# Side-chain requirements for a minibinder against a rhodanese-like domain

The target was a rhodanese-like domain-containing protein from Thermoleophilia.

Target sequence: MDTVTQTDIAQAHFANRLAVETDVADVAATLTTHEDDFVLLDVRSRTSYDAGHLPGAVRLHHSEITKESVASLPEGLVIAYCWGPACNGACKAALRLAELGRPVKEMLGGFDHWVRDGHPVETSS

Starting binder sequence: SLFGLSERVIYEFEFIISILAKVYEKKGYKKLTKKEFDELLYQIAKYAAENPEKDDYGFVPDMFEEFVKKIQ

Computed backbone of the complex, before any changes:
Amino acid sequence: MDTVTQTDIAQAHFANRLAVETDVADVAATLTTHEDDFVLLDVRSRTSYDAGHLPGAVRLHHSEITKESVASLPEGLVIAYCWGPACNGACKAALRLAELGRPVKEMLGGFDHWVRDGHPVETSS
Amino acid sequence: SLFGLSERVIYEFEFIISILAKVYEKKGYKKLTKKEFDELLYQIAKYAAENPEKDDYGFVPDMFEEFVKKIQ
Repeated sequence: MDTVTQTDIAQAHFANRLAVETDVADVAATLTTHEDDFVLLDVRSRTSYDAGHLPGAVRLHHSEITKESVASLPEGLVIAYCWGPACNGACKAALRLAELGRPVKEMLGGFDHWVRDGHPVETSS
Repeated sequence: SLFGLSERVIYEFEFIISILAKVYEKKGYKKLTKKEFDELLYQIAKYAAENPEKDDYGFVPDMFEEFVKKIQ
């Protein structure tokens, strides 16, 4: 194996971030034009989802991601989100989805930033 | 910092509690007093510091629900 420089590591890291991360503003804009172009995946608990989630989001807790559960999701790119910037659940979900071959991005900022930016919220009750 | 947790983590817990409190008030649960809110936040932060591997914060809604049912 040839030497890997610090700049090689940085280049790969930031290229990957640009490829597999999105944010609240991008998702909100896409929802107004392409509501069924991707799958919004809420990877939080049922209680959290019921208390408020992104419009049209389906729930699948990151610990419940399997080949079978993913097959039950609508087709297309999955955009996964969790509670907020301090929560690693969406990253865990995105990793598992990618390992199963499912195209995926993480929505940075999660439900926290979605609410703070004033975007619509659905509830289950 | 409470139990050595970053301010961002504490803020996230406060946010989660506030969202759930609003929902449970609509379900007829009593509104949390500031003392009760602070007590719950303290318990959650302590648990988080003792369980750093549980970083999806799934325990926060569970602890919230248990707490509000207990104080009714």

All structures and outcomes described here were model predictions, and none was tested experimentally.

## The first helix and the target's Trp83

The first round introduced p.Phe15Trp into the binder's first helix, where Phe15 lay against the target's Trp83, Phe111, Asp112 and Val115. If this substitution was made, the binder was predicted to bind far worse than the starting design, which remained the template (the best design so far). No reliable binding mode emerged, perhaps because the larger indole did not fit.

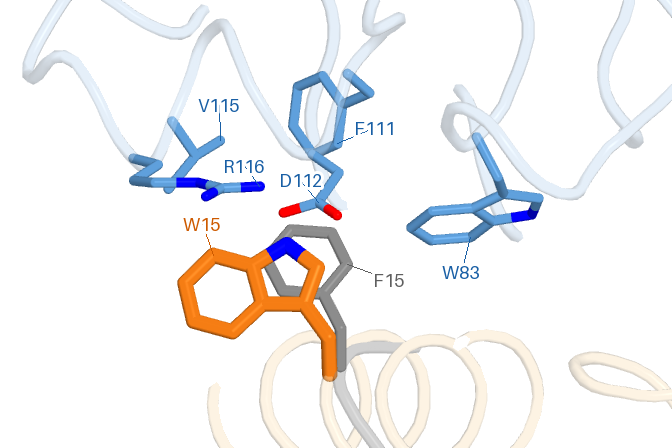
The p.Phe15Trp substitution beside Trp83, Phe111, Asp112, Val115 and Arg116, with the old side chain gray, the new one orange and target residues blue. Dashes in these pictures mark polar contacts in a single prediction; the text follows the consensus of the predictions, so the two can differ.

The neighboring Ile16, which rested on the target's Trp83, was shortened by p.Ile16Val. Under this substitution, predicted binding was far worse, and the template was retained. The complex could not be modelled with confidence; losing a methyl group may have loosened the packing on Trp83.

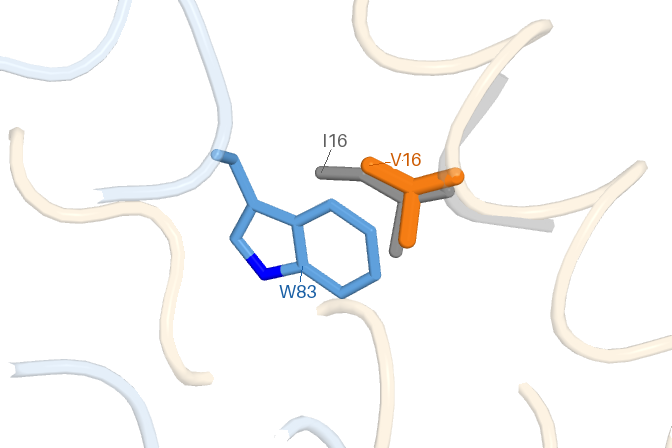
The p.Ile16Val substitution beside the target's Trp83.

## The binder loop and the start of the third helix

The p.Asp55Leu substitution replaced a loop aspartate that packed against the target's Asn88, hydrogen-bonded to it through both backbone and side chain, and formed a salt bridge with Lys92. When it was introduced into the template, predicted binding declined steeply. No dependable model resulted, plausibly because leucine's side chain could supply neither polar interaction.

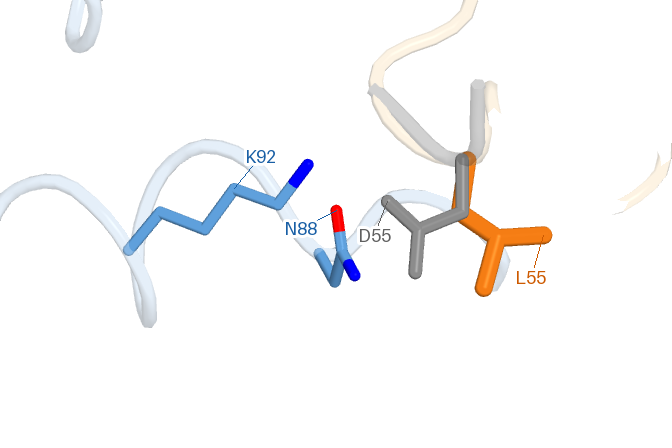
The p.Asp55Leu substitution with the target's Asn88 and Lys92.

The same partner of the target's Asn88 and Lys92 was then changed by p.Asp55Gln. Owing to this substitution, the complex was predicted to weaken greatly, again without a credible binding mode. Glutamine is polar but longer and uncharged, so the two variants suggested a need for aspartate's charge, its short reach, or both. Asp55 was kept.

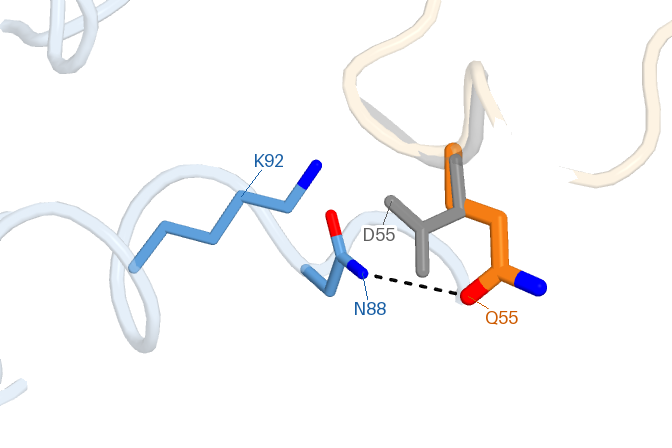
The p.Asp55Gln substitution with the target's Asn88 and Lys92.

Next came p.Gly58Asp in the third helix, where the glycine made no consistent contact with the target. With this substitution, the binder was expected to bind far better, and the variant became the template. Asp58 hydrogen-bonded to the target's His61 and the backbone of Ser45, while the binder's Glu12 gained packing against Asp112. The carboxylate probably supplied an anchor where polar partners had gone unused.

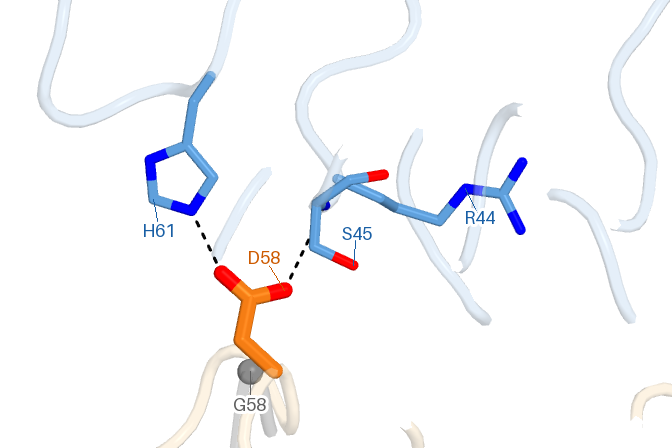
The p.Gly58Asp substitution with the target's Arg44, Ser45 and His61.

## Along the first and third helices

The p.Glu12Asp substitution shortened a first-helix residue that lay against the target's Gly84, Ala86 and similarly charged Asp112. Under this change, computed binding was far worse, and Glu12 stayed. Asp12 hydrogen-bonded to the Ala86 backbone but lost the packing while remaining near Asp112, and the binder's Asp58 lost its bond to Ser45. The shorter chain apparently kept the repulsion without the compensating fit.

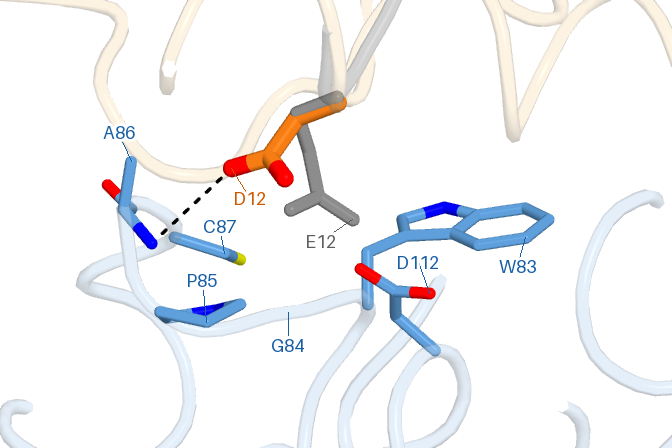
The p.Glu12Asp substitution with the target's Trp83 to Cys87 segment and Asp112.

Farther along that helix, p.Leu20His replaced a leucine that only grazed the target's Thr47 and Ala51. When it entered the template, predicted binding held steady, and it was not adopted. His20 packed against Ala51 and Trp83, but the binder's Asp58 lost its bond to Ser45 and Pro61 left Thr47. Gains and losses may have cancelled.

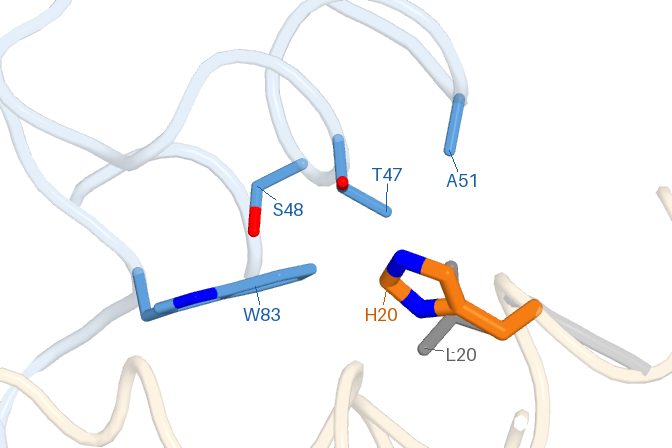
The p.Leu20His substitution with the target's Thr47, Ser48, Ala51 and Trp83.

In the third helix, p.Pro61Ala removed a proline resting on the target's Thr47. Owing to this substitution, the modelled complex weakened, and the proline was retained. Ala61 still touched Thr47, but contacts from the binder's Glu12, Ile19 and Tyr57 to the target's Asp112, Phe111 and Ala86 backbone, respectively, were lost. Proline's rigidity may have helped position the wider interface.

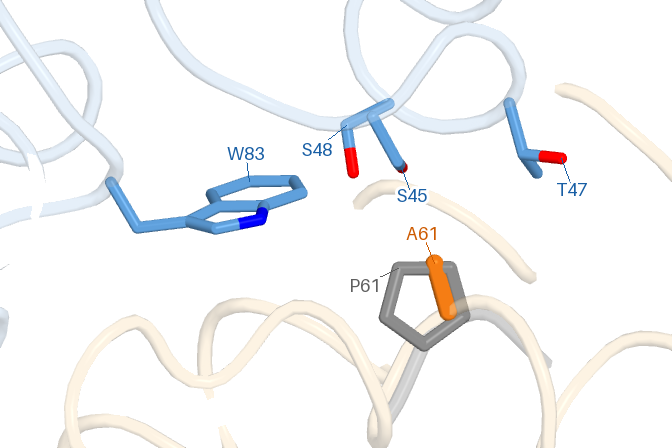
The p.Pro61Ala substitution with the target's Ser45, Thr47, Ser48 and Trp83.

The p.Tyr11Phe substitution removed the hydroxyl from a first-helix tyrosine that, in this template, merely brushed the target's Arg116. If it was made, the binder was predicted to bind about equally well, so Tyr11 remained. Phe11 had no persistent target contact, suggesting that the hydroxyl had contributed little.

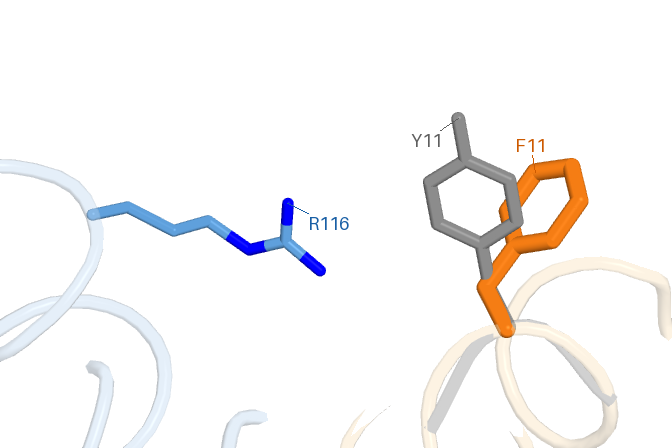
The p.Tyr11Phe substitution beside the target's Arg116.

Conversely, p.Phe15Tyr added a hydroxyl to the ring seated among the target's Trp83, Phe111, Asp112 and Val115. Under this substitution, predicted binding was far worse, and the template stood. Tyr15 lay against Asp112 and Arg116 and hydrogen-bonded to the latter's backbone, but lost all three hydrophobic partners. Accommodating the hydroxyl seemed to draw the ring out of its pocket.

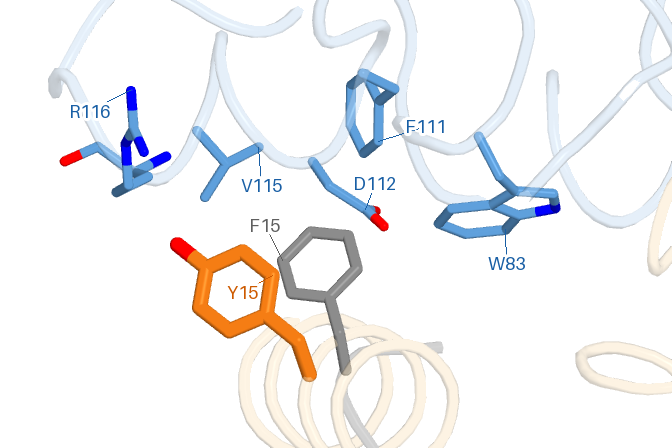
The p.Phe15Tyr substitution with the target's Trp83, Phe111, Asp112, Val115 and Arg116.

## The loop contacts and the hydrophobic pocket

The p.Asp56Val substitution altered a loop residue that both packed against and hydrogen-bonded to the target's His62. When it was introduced, predicted binding declined sharply, and Asp56 was kept. No trustworthy arrangement of the complex was found. Valine's side chain could not make the hydrogen bond, and its branching may also have strained the loop.

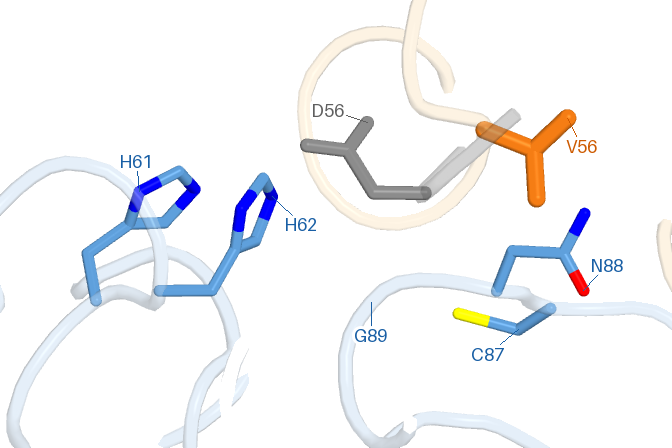
The p.Asp56Val variant laid onto the earlier design's pose, with the target's His61, His62, Cys87, Asn88 and Gly89.

The following round made p.Phe15His, replacing the ring that contacted the target's Trp83, Phe111, Asp112 and Val115. Owing to this substitution, the complex was expected to weaken greatly, and the template was unchanged. His15 touched only Asp112, to which it hydrogen-bonded. A smaller, polar ring was apparently a poor match for the hydrophobic surface.

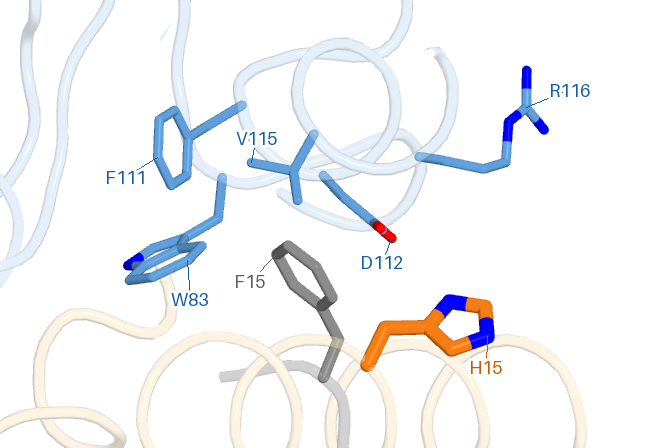
The p.Phe15His substitution with the target's Trp83, Phe111, Asp112, Val115 and Arg116.

The p.Ile16Val substitution, at the contact with the target's Trp83, was then repeated in the template containing Asp58. If it was made here, the binder was predicted to bind about equally well; Ile16 was retained. Val16 still packed on Trp83, although several hydrogen bonds elsewhere rearranged. The contrast with the earlier round suggested that Asp58 stabilized the complex enough to tolerate the smaller residue.

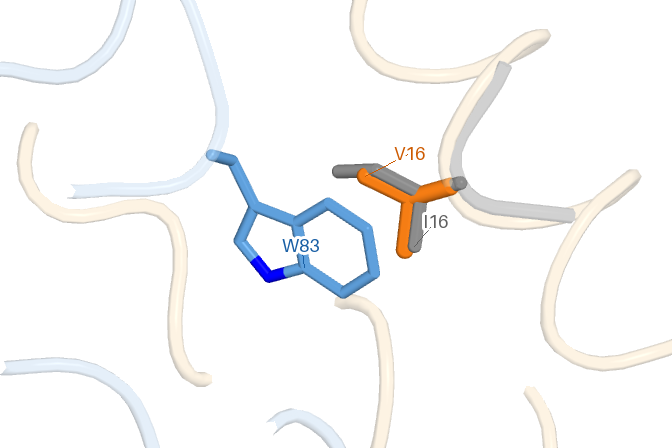
The p.Ile16Val substitution in the Asp58 template, beside the target's Trp83.

In the loop, p.Tyr57Phe changed a residue that lay on the target's Ala86 and Cys87 and hydrogen-bonded to the Ala86 backbone. Under this substitution, predicted binding was better, and the variant became the template. Phe57 kept the packing without the hydrogen bond. The binder's Tyr11 regained its starting contacts with Arg116, while Asp58 lost its Ser45 bond and packed against His61. The hydroxyl may have cost more to bury than its bond returned.

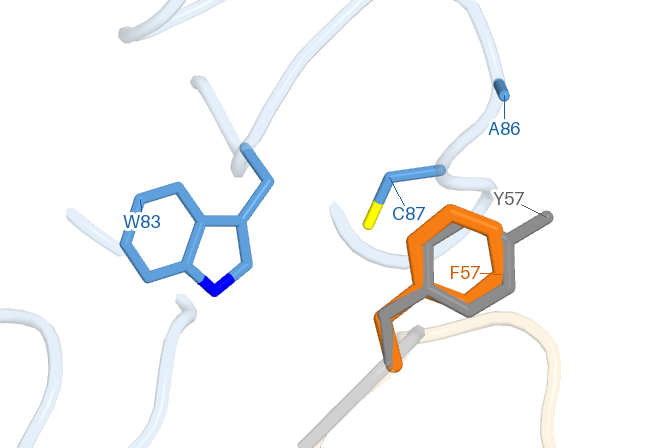
The p.Tyr57Phe substitution with the target's Trp83, Ala86 and Cys87.

The p.Phe15Leu substitution placed an aliphatic residue where the ring met the target's Trp83, Phe111, Asp112 and Val115. When it was introduced into the new template, computed binding declined steeply, so Phe15 stayed. Leu15 touched only Asp112, and the binder's Tyr11 disengaged from Arg116. Together, the variants at this position implied that the pocket required phenylalanine's size and shape as well as its nonpolar character.

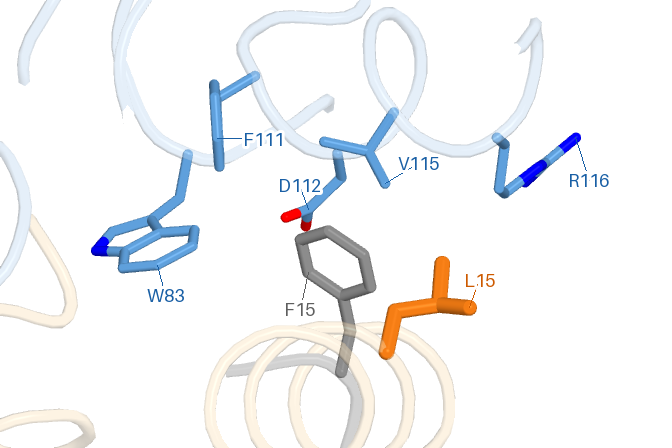
The p.Phe15Leu substitution with the target's Trp83, Phe111, Asp112, Val115 and Arg116.

## The first helix between the target's Ala51 and Asp112

One helical turn beyond Phe15, p.Ile19Tyr replaced a residue packed against the target's Trp83 and Phe111. Owing to this substitution, the modelled complex strengthened, and the variant became the template. Tyr19 gave up Trp83 but contacted Ala51, Phe111 and Val115 and hydrogen-bonded to the Ala51 backbone. The binder's Asp58 recovered its Ser45 bond, while Pro61 left Thr47. The longer side chain probably helped by spanning the hydrophobic surface to reach a polar partner.

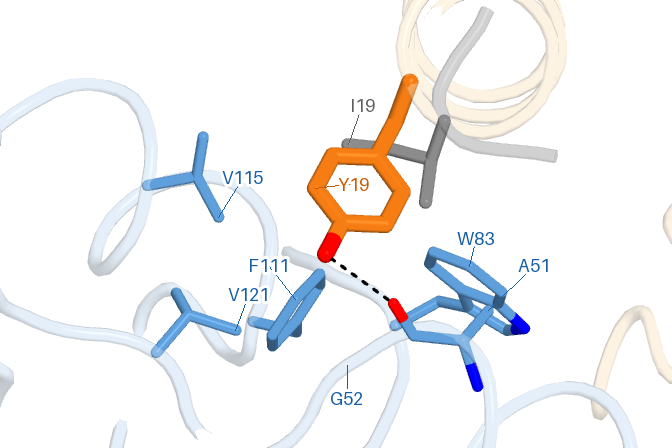
The p.Ile19Tyr substitution with the target's Ala51, Gly52, Trp83, Phe111, Val115 and Val121.

The p.Glu12Gln substitution neutralized the residue lying against the target's Gly84, Ala86 and Asp112. With it, the binder was predicted to bind about equally well, and Glu12 was retained. Gln12 still packed on Gly84 and Ala86 and hydrogen-bonded to Asp112 and the Ala86 backbone. Since removing the charge brought no clear gain, whereas shortening had been costly, length seemed the more important property.

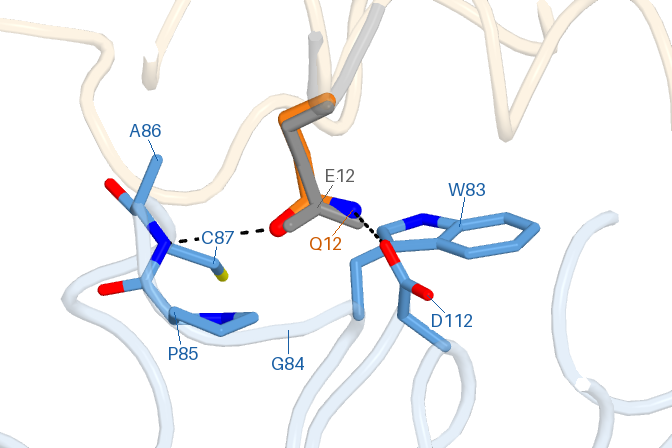
The p.Glu12Gln substitution with the target's Trp83 to Cys87 segment and Asp112.

The p.Leu20Tyr substitution enlarged a residue that now only skimmed the target's Ala51. Under this change, predicted binding was essentially unaffected, and the template stood. Tyr20 packed against Thr47, Ala51 and Trp83 and hydrogen-bonded to the Thr47 backbone. As with histidine, the added contacts brought no evident benefit, for reasons the contacts themselves did not reveal.

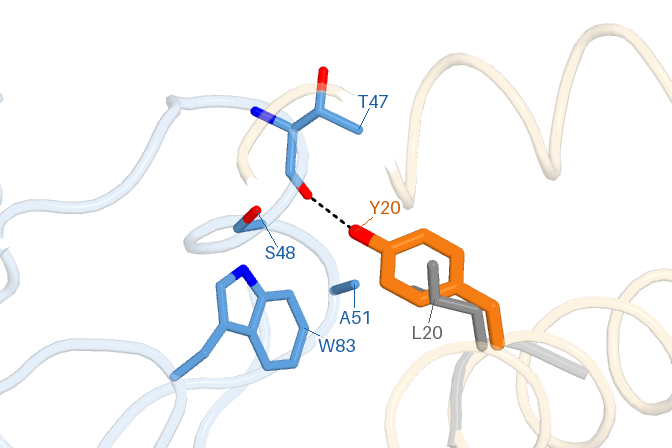
The p.Leu20Tyr substitution with the target's Thr47, Ser48, Ala51 and Trp83.

The p.Val23Ile substitution extended a residue resting on the target's Ala51. When it was introduced, predicted binding held steady, and Val23 was kept. Ile23 met the same single partner, suggesting that its extra methyl group found little more to bury.

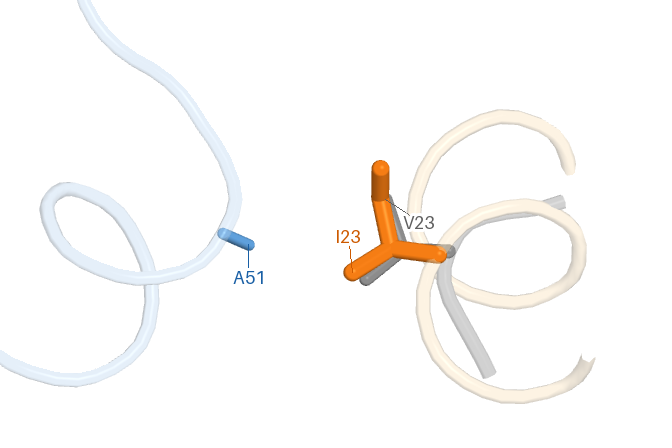
The p.Val23Ile substitution beside the target's Ala51.

## What the target favored in a binder

The best design carried p.Ile19Tyr, p.Tyr57Phe and p.Gly58Asp. Its interface was modelled with confidence, and it was predicted to bind far better than the starting design.

Final binder sequence: SLFGLSERVIYEFEFIISYLAKVYEKKGYKKLTKKEFDELLYQIAKYAAENPEKDDFDFVPDMFEEFVKKIQ

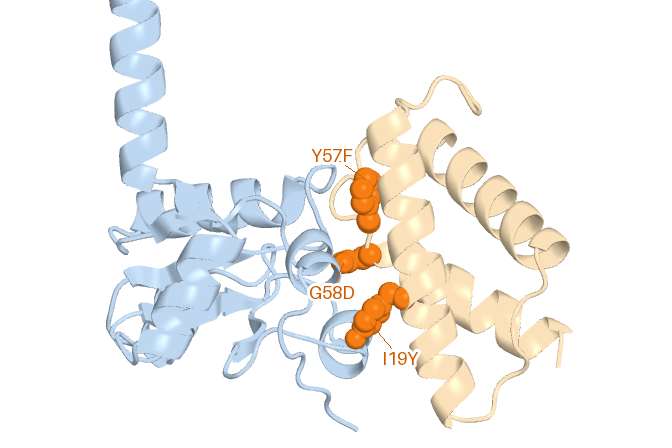
The final complex, with the target pale blue, the binder pale orange and the side chains that differ from the start as orange spheres.

On the binder's first helix, the predictions favored Phe15 against the target's Trp83, Phe111 and Val115, and Tyr19 reaching to the Ala51 backbone. Position 12 needed the length of glutamate or glutamine. Isoleucine was the safer choice at position 16, since valine was tolerated only with Asp58 present. The substitutions tried at positions 11, 20 and 23 made little difference.

In the loop and third helix, the predictions favored three aspartates: Asp55 for the target's Asn88 and Lys92, Asp56 for His62, and Asp58 for Ser45 and His61. They also preferred phenylalanine at binder position 57, over the target's Ala86 and Cys87, and proline at binder position 61.

The predictions argued against larger, more polar or aliphatic replacements for Phe15, against shortening Glu12, and against giving up the loop aspartates or Pro61. A new hydrogen bond was not sufficient in itself, and the models disfavored those gained at the expense of the packing at positions 12 and 15.